An antibody Fv against a HicB family antitoxin

The target is a HicB family antitoxin from a type II toxin-antitoxin system of the Terrabacteria group. The site spans strands, their neighbouring loops and one face of a helix. All structures here are modelled, and every change in binding is a computed estimate with no laboratory measurement behind it.

Target sequence: MNDVRYAMLIQWSDEDQAYIVRLPDWERADRVLGPVTHGDTYEEALQHGLEALDALIASARKHQETLPEPQVFATA

Starting Fv: VH: QVQLQESGPGLVKPSETLSLTCAVSGYKYLSLYDWGWIRQPPGKGLEWIGSISYSGTTYYNPSLKSRVTISVDTSKNQFSLKLSSVTAADTAVYYCAGLSSFLGAFDNWGQGTLVTVSS VL: QSVLTQPPSVSAAPGQKVTISCSGSSSNIGNYAVSWYQQLPGTAPKLLIYDVDERPSGIPDRFSGSKSGTSATLGITGLQTGDEADYYCGTFDSNRRYVFGGGTKLEIK

In silico complex, binder last:
């Protein structure tokens, strides 16, 4: 079963004039190099980020690659 | 619509520094890309030299790391390569290319520029 | 070794099919996206396949890719004389470094 508990970071970029989406768990695992998608609104950026994440998971499973370990919100 | 174009001297003397610039145009979302330098000695295969993220983080081929500097000037949409202490073994066609962060691949390449190291 | 191994050359007649292999390791092909690049004579390389088996816009579906374990394969069907080129596989390794294969020359006879 997919445990889709990956983090997503959405930040405005003045240079690109868009919200830029990063997937920190996938970056830490060197499975993406940096920002993966964008959106004109928070809602669009979130939707595009979820699509990118679904594609990455599907590709990793299709090609029998290791999924990155999600770093969830920690408690002491 | 995307274009990358290499520029710089085509002839460099041994022991000097090879210096190239890549001008980039037509990209809509620059934050989604890293920028790479790849070289190809005449009649030989491709060798990745290094890459730089839009934020300035660099990754270098270990075999070249002590001699390589890659930098980016985001205000001009340009990135550069400096390779110090060159020898005849550094004679090659040098390509710049856009490295898509999501695809993990060099999706657009410059035309390449031949640099000859000779006295 | 992190070097990707390809056959130096392959050949076939027009209309036929070829495959080009790319052998690596678990530190590269085994866990990272594999791309293929076509270099026509006298030109820059062009992205042909990314993420093992995906085609960029404009690449016809007679070009295909696959991966099994630590090996990747480029398949080309319906060979045309314009396919005569050098083909390179490429991938990242576990240290965020890019590695190209040695290249394969496709001859159309």
């Amino acid at each position: 079963m997919n445990d889709v508990r990956y983090a997503m970071l959405i930040q405005w970029s003045d240079e690109d004039q868009a919200y830029i989406v990063r997937l920190p768990d996938w970056e830490r695992a060197d499975r993406v190099l940096g920002p993966v998608t964008h959106g004109d609104t928070y809602e669009e950026a979130l939707q595009h980020g979820l699509e990118a994440l679904d594609a990455l998971i599907a590709s990793a499973r299709k090609h029998q690659e290791t999924l990155p370990e999600p770093q969830v919100f920690a408690t002491a | 619509q995307v274009q990358l174009q290499e520029s710089g001297p085509g002839l460099v003397k041994p022991s000097e520094t090879l210096s190239l610039t890549c001008a980039v145009s037509g990209y809509k979302y620059l934050s989604l890309y890293d920028w790479g330098w790849i070289r190809q000695p005449p009649g030989k295969g491709l060798e990745w030299i290094g890459s730089i993220s839009y934020s300035g983080t660099t990754y270098y081929n270990p075999s070249l790391k002590s001699r390589v500097t890659i930098s980016v000037d985001t205000s001009k949409n340009q990135f550069s390569l400096k390779l110090s202490s060159v020898t005849a073994a550094d004679t090659a066609v040098y390509y710049c290319a856009g490295l898509s962060s999501f695809l993990g691949a060099f999706d657009n390449w410059g035309q390449g520029t031949l640099v000859t190291v000779s006295s | 070794q992190s070097v990707l191994t390809q056959p130096p050359s392959v050949s076939a007649a027009p209309g036929q099919k070829v495959t080009i292999s790319c052998s690596g390791s678990s530190s590269n092909i085994g866990n990272y996206a594999v791309s293929w690049y076509q270099q026509l004579p006298g030109t820059a390389p062009k992205l042909l396949i990314y993420d093992v088996d995906e085609r960029p816009s404009g690449i016809p579906d007679r070009f295909s890719g696959s991966k099994s374990g630590t090996s990747a394969t480029l398949g080309i069907t319906g060979l045309q004389t314009g396919d005569e080129a050098d083909y390179y596989c490429g991938t990242f390794d576990s240290n965020r470094r890019y590695v190209f294969g040695g290249g394969t020359k496709l001859e159309i006879k």

Binder residues are marked HC for the heavy chain or LC for the light chain, and unmarked residues belong to the target. Numbering runs sequentially along each chain and follows no antibody scheme. Each mutant is made from, and compared with, the working design, meaning the best one so far.

LC F92Y, in CDR-L3, leaves predicted binding about the same. The phenylalanine lies against L33, and tyrosine keeps that contact while adding a hydrogen bond to the R31 backbone. The extra bond brings no evident benefit, so phenylalanine stays.

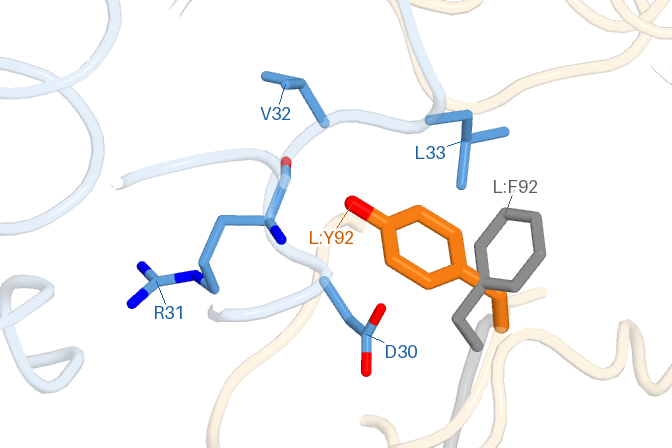
LC F92Y beside target D30, R31, V32 and L33, with the old side chain gray, the new one orange and target residues blue. Dashes in these pictures mark polar contacts in a single prediction; the text counts only contacts that most of the models share.

With LC D53T, in CDR-L2, predicted binding is weaker. Aspartate forms a salt bridge with K62 and a hydrogen bond with H63 on the helix. Threonine still hydrogen-bonds to K62 but gives up the charge and the H63 bond. A new salt bridge from LC E54 to K62 apparently does not make up for them.

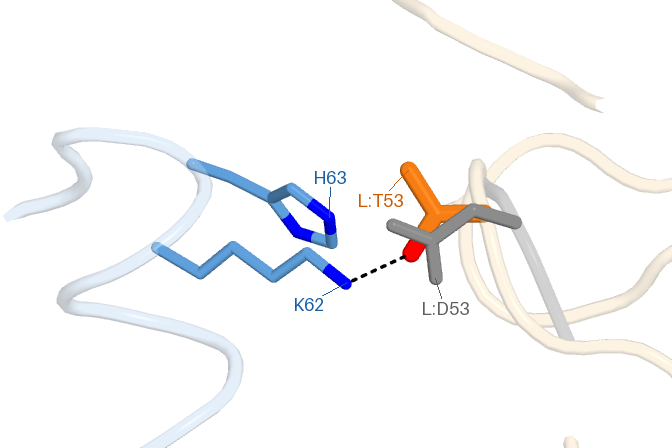
LC D53T with target K62 and H63.

Combining HC Y29V and HC L32K in CDR-H1 with HC F102L in CDR-H3 makes little difference to predicted binding. Valine keeps the tyrosine's contacts with D16 and H38 but loses A18. Lysine follows P35, V36 and T37 as leucine does and adds a hydrogen bond to H38, while HC L102 holds V36 and L56 without reaching A52. Gains and losses may cancel, and none of these substitutions is kept.

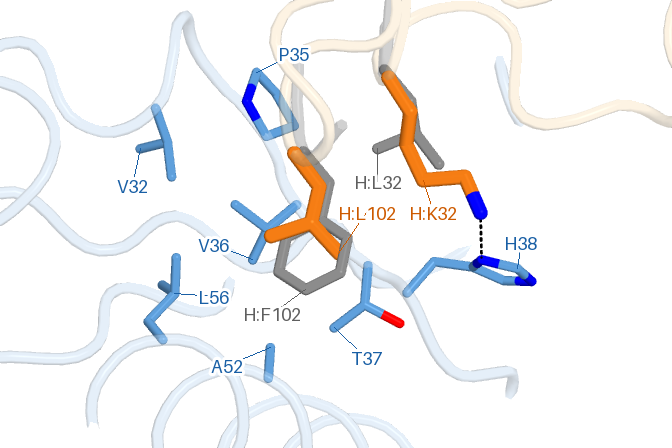
HC L32K and HC F102L among target P35 to H38, A52 and L56.

The mutant with HC L30F, HC L32Y and HC S101V has far weaker predicted binding. In the working design, the HC L30 backbone bonds to D16, HC L32 covers P35 to T37, and HC S101 sits against L33 and G34, sharing a main-chain hydrogen bond with L33. Larger side chains may crowd these close approaches, but the mutant cannot be placed reliably and no single substitution can be blamed.

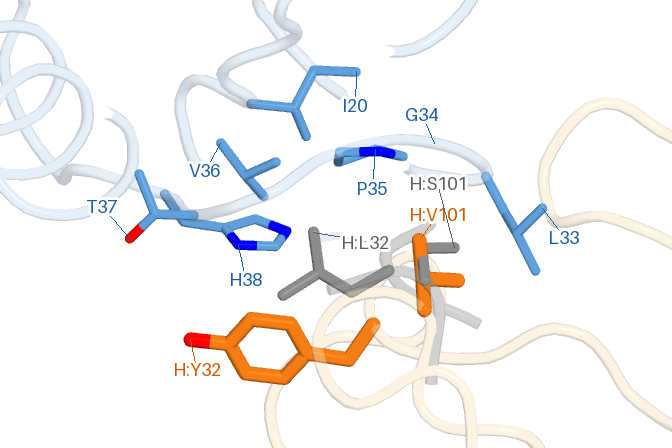
HC L32Y and HC S101V near target I20 and L33 to H38.

For HC S100L, HC S101Y and LC D53T together, predicted binding is far weaker, and the binding geometry is uncertain. The two CDR-H3 serines originally lie by L33, HC S100 only grazing it. LC D53T is already unfavorable alone, and added bulk beside the target loop plausibly deepens the loss.

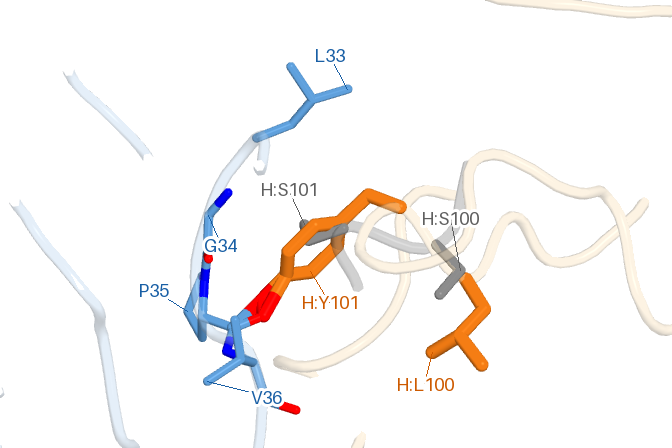
HC S100L and HC S101Y by target L33, G34, P35 and V36.

LC D51E, in CDR-L2, leaves predicted binding essentially unchanged. Either acid hydrogen-bonds to S59, which suggests some tolerance for side-chain length here. LC R96 also gains a salt bridge to D30, but the working design stays as it is.

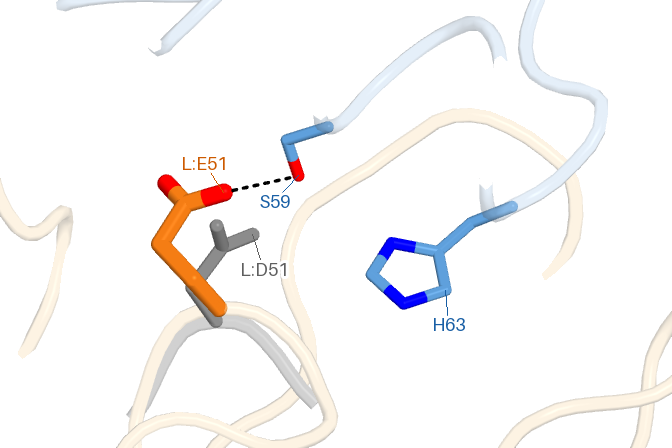
LC D51E with target S59 and H63.

HC Y29N makes predicted binding far weaker. Tyrosine spreads across D16, A18 and H38, whereas asparagine reaches only H38, albeit with a hydrogen bond. Since valine is tolerated here in a combined mutant, the position probably needs nonpolar surface more than it needs a ring.

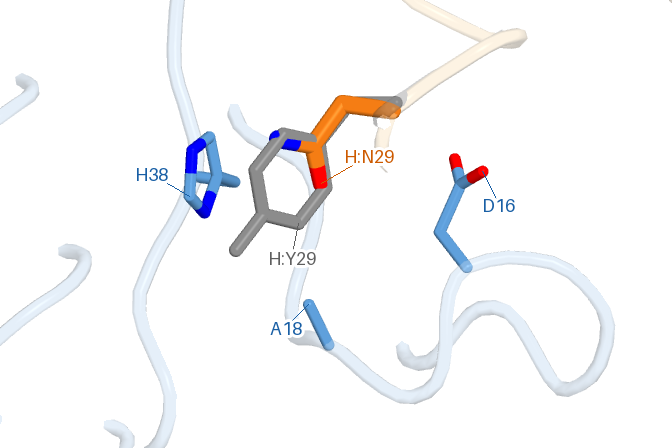
HC Y29N facing target D16, A18 and H38.

When HC S31P, HC S101D and LC N31G are made together, predicted binding is far weaker. HC S31 originally bonds to D16 through both backbone and side chain, and proline has neither an amide hydrogen nor a hydroxyl to offer. Aspartate would put a charge by L33 and G34, while LC N31 starts out only brushing the target. With no dependable model of this complex, the cause stays open.

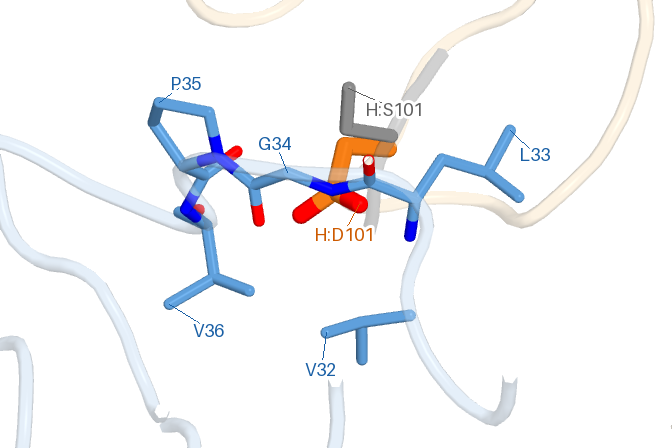
HC S101D, laid onto the earlier design's pose, beside target V32 to V36.

The combination of HC Y29I, HC L32Q and LC R96I gives far weaker predicted binding and no trustworthy placement. Glutamine replaces a nonpolar contact along P35 to T37, and isoleucine cannot reproduce the arginine's hydrogen bond to the L33 backbone. Their effects cannot be separated from that of removing the HC Y29 ring.

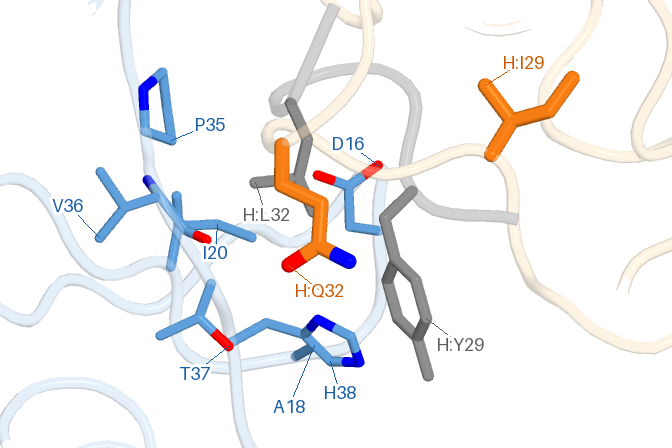
HC Y29I and HC L32Q near target D16, A18, I20 and P35 to H38.

With LC R96G alone, predicted binding is weaker. This CDR-L3 arginine rests against D30 and L33 and bonds to the L33 backbone. Glycine makes no lasting contact, so the long side chain appears to help hold this loop.

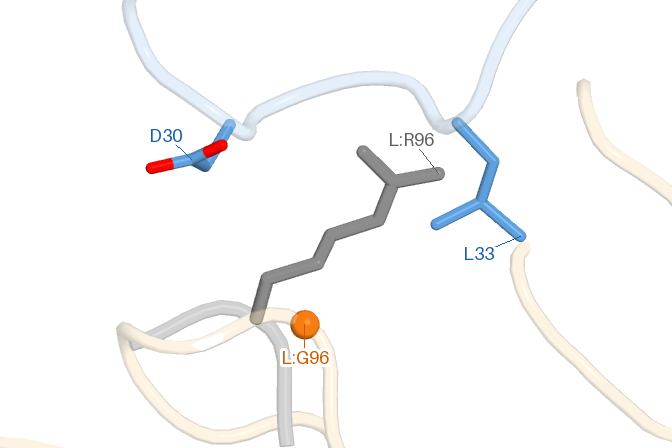
LC R96G with target D30 and L33.

HC G104Y, in CDR-H3, makes predicted binding stronger. Glycine scarcely reaches L33, while tyrosine lies along D30, R31, V32 and L33 and hydrogen-bonds to the D30 backbone. HC S101 also gains bonds to the backbone of L33, G34 and P35. The new side chain probably fills unused space against the loop, and this mutant becomes the working design.

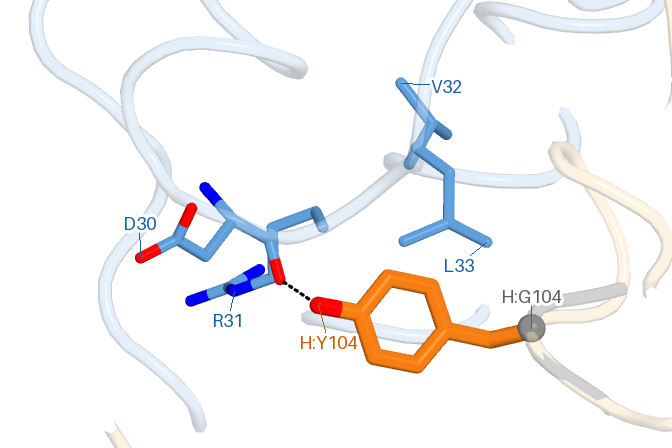
HC G104Y along target D30, R31, V32 and L33.

Adding HC D34W, in CDR-H1, gives weaker predicted binding. Tryptophan makes fuller contact with L33 than aspartate does. However, HC S101 loses its new bonds to L33 and G34, and HC Y104 switches its bonding from the backbone of D30 to that of R31 and V32. The two large rings may compete for room, and the substitution is set aside.

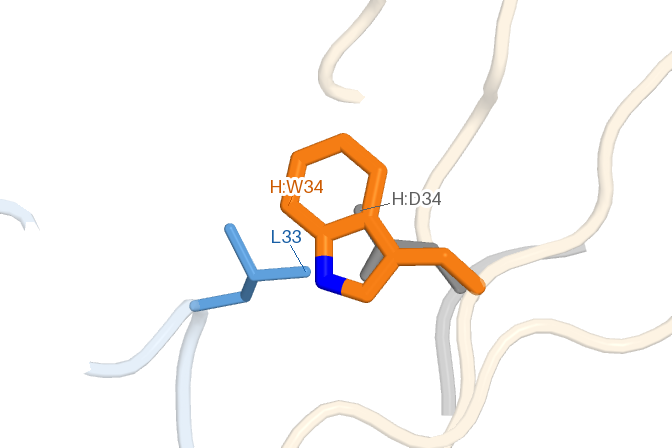
HC D34W beside target L33.

For HC L30M, HC Y54H and HC Y104L together, predicted binding is stronger. Methionine keeps the backbone bond to D16. In CDR-H2, histidine hydrogen-bonds to E15, where the working design's tyrosine engages R22 and P35. HC L104 retains R31, V32 and L33 but gives up D30, suggesting that nonpolar coverage can suffice there. All three are carried forward, with their individual contributions unknown.

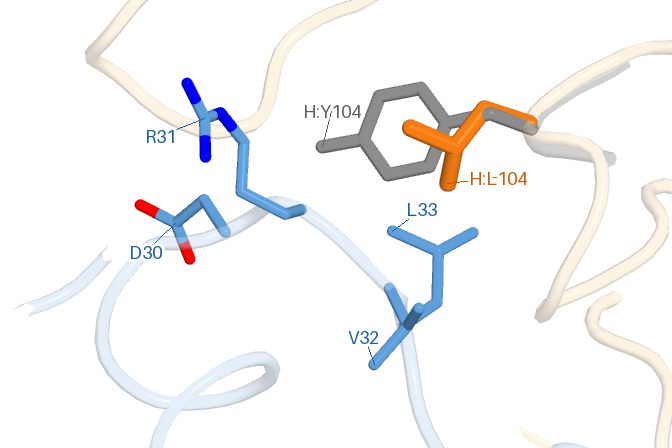
HC Y104L along target D30, R31, V32 and L33.

HC K28Y, HC L99M and HC L104Y jointly make predicted binding far weaker. HC Y28 finds no stable partner where lysine skims D16, methionine meets L33 much as leucine does, and HC Y104 regains its bond to D30. Elsewhere, HC H54 loses its bond to E15 and LC R96 no longer lies against L33. These modest shifts do not readily explain so large a drop.

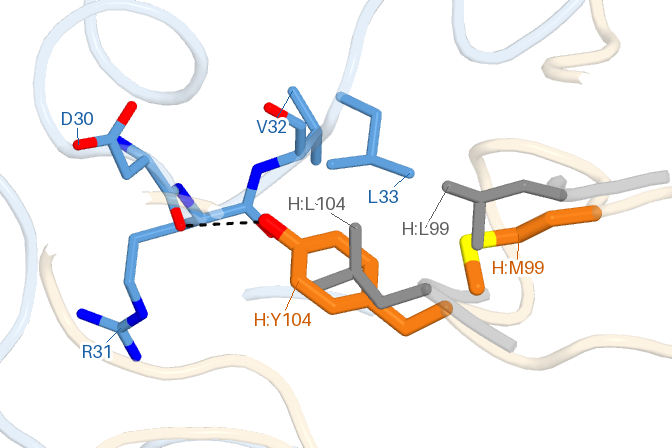
HC L99M and HC L104Y near target D30 to L33.

With HC D34P, predicted binding is far weaker. Proline touches L33 as aspartate now does, but LC R96 loses its hold on L33 and HC H54 its bond to E15. Proline's constrained backbone may distort the end of CDR-H1 and shift the neighbouring loops.

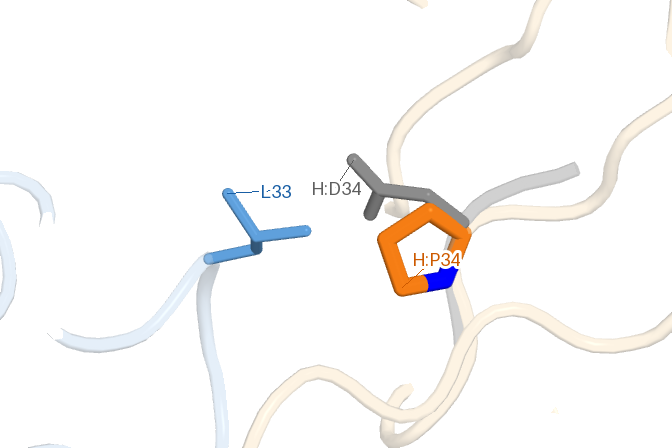
HC D34P beside target L33.

HC D34W, now made alongside HC M30, HC H54 and HC L104, gives stronger predicted binding and is kept. Tryptophan preserves the aspartate's contact with L33 and adds a hydrogen bond to its backbone, while LC R96 lets go of that residue. The reversal from the earlier result may arise because leucine at HC 104 leaves more room than tyrosine, although the two backgrounds also differ at HC 30 and HC 54.

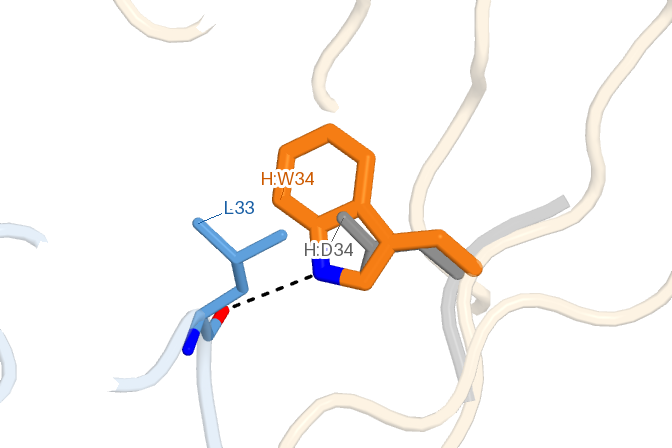
HC D34W next to target L33.

The mutant carrying HC F102Y, HC L104V and LC Y32N shows no clear change in predicted binding and is not adopted. Tyrosine occupies the phenylalanine's patch of V36, A52 and L56. Valine keeps L33 but loses R31 and V32, and in CDR-L1 the asparagine only brushes D30, where the original ring rests. The lost contacts are either dispensable or offset within this combination.

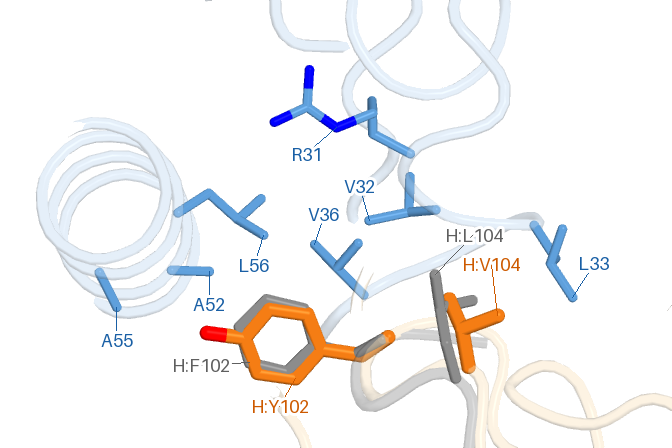
HC F102Y and HC L104V among target R31 to L33, V36, A52 and L56.

The best design overall carries HC L30M, HC D34W, HC Y54H and HC G104L, with the light chain unchanged. Its predicted binding is far stronger than that of the starting Fv, and its interface is modelled with confidence.

Final Fv: VH: QVQLQESGPGLVKPSETLSLTCAVSGYKYMSLYWWGWIRQPPGKGLEWIGSISHSGTTYYNPSLKSRVTISVDTSKNQFSLKLSSVTAADTAVYYCAGLSSFLLAFDNWGQGTLVTVSS VL: QSVLTQPPSVSAAPGQKVTISCSGSSSNIGNYAVSWYQQLPGTAPKLLIYDVDERPSGIPDRFSGSKSGTSATLGITGLQTGDEADYYCGTFDSNRRYVFGGGTKLEIK

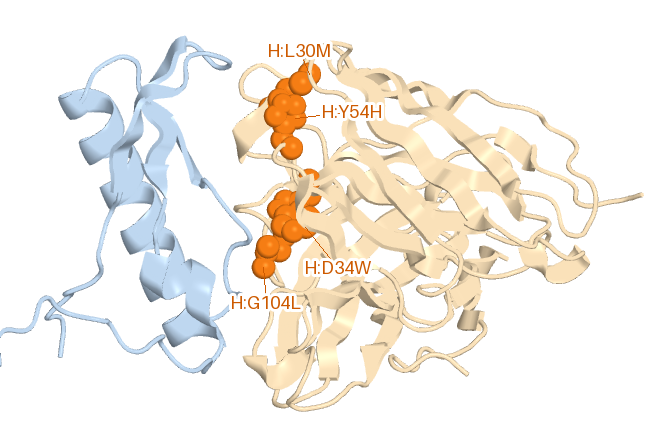
The whole final complex, with the target pale blue, the binder pale orange and the side chains that differ from the start as orange spheres.

The predictions favor a binder that encloses the target loop from D30 to P35, covering L33 with nonpolar surface and hydrogen-bonding to its backbone. That means a hydrophobic side chain at HC 104, a small serine at HC 101, and tryptophan at HC 34 in the background containing HC L104. Around this core, they favor nonpolar surface at HC 29 over D16 and H38, an aliphatic stretch at HC 32 along P35 to T37, and a hydrophobic or aromatic residue at HC 102 against V36 and L56. Polar partners complete the modelled interface: HC S31 for D16, HC H54 for E15, LC R96 for D30, an acid at LC 51 for S59, and LC D53 for K62 and H63.

The predictions argue against asparagine at HC 29, proline at HC 34, threonine at LC 53, glycine at LC 96, and pairing HC W34 with HC Y104. Bulk or charge at HC 101 also looks risky, though that evidence comes only from combined substitutions. Positions around L33 are best judged together, since the same side chain can strengthen or weaken predicted binding depending on the rest of the design.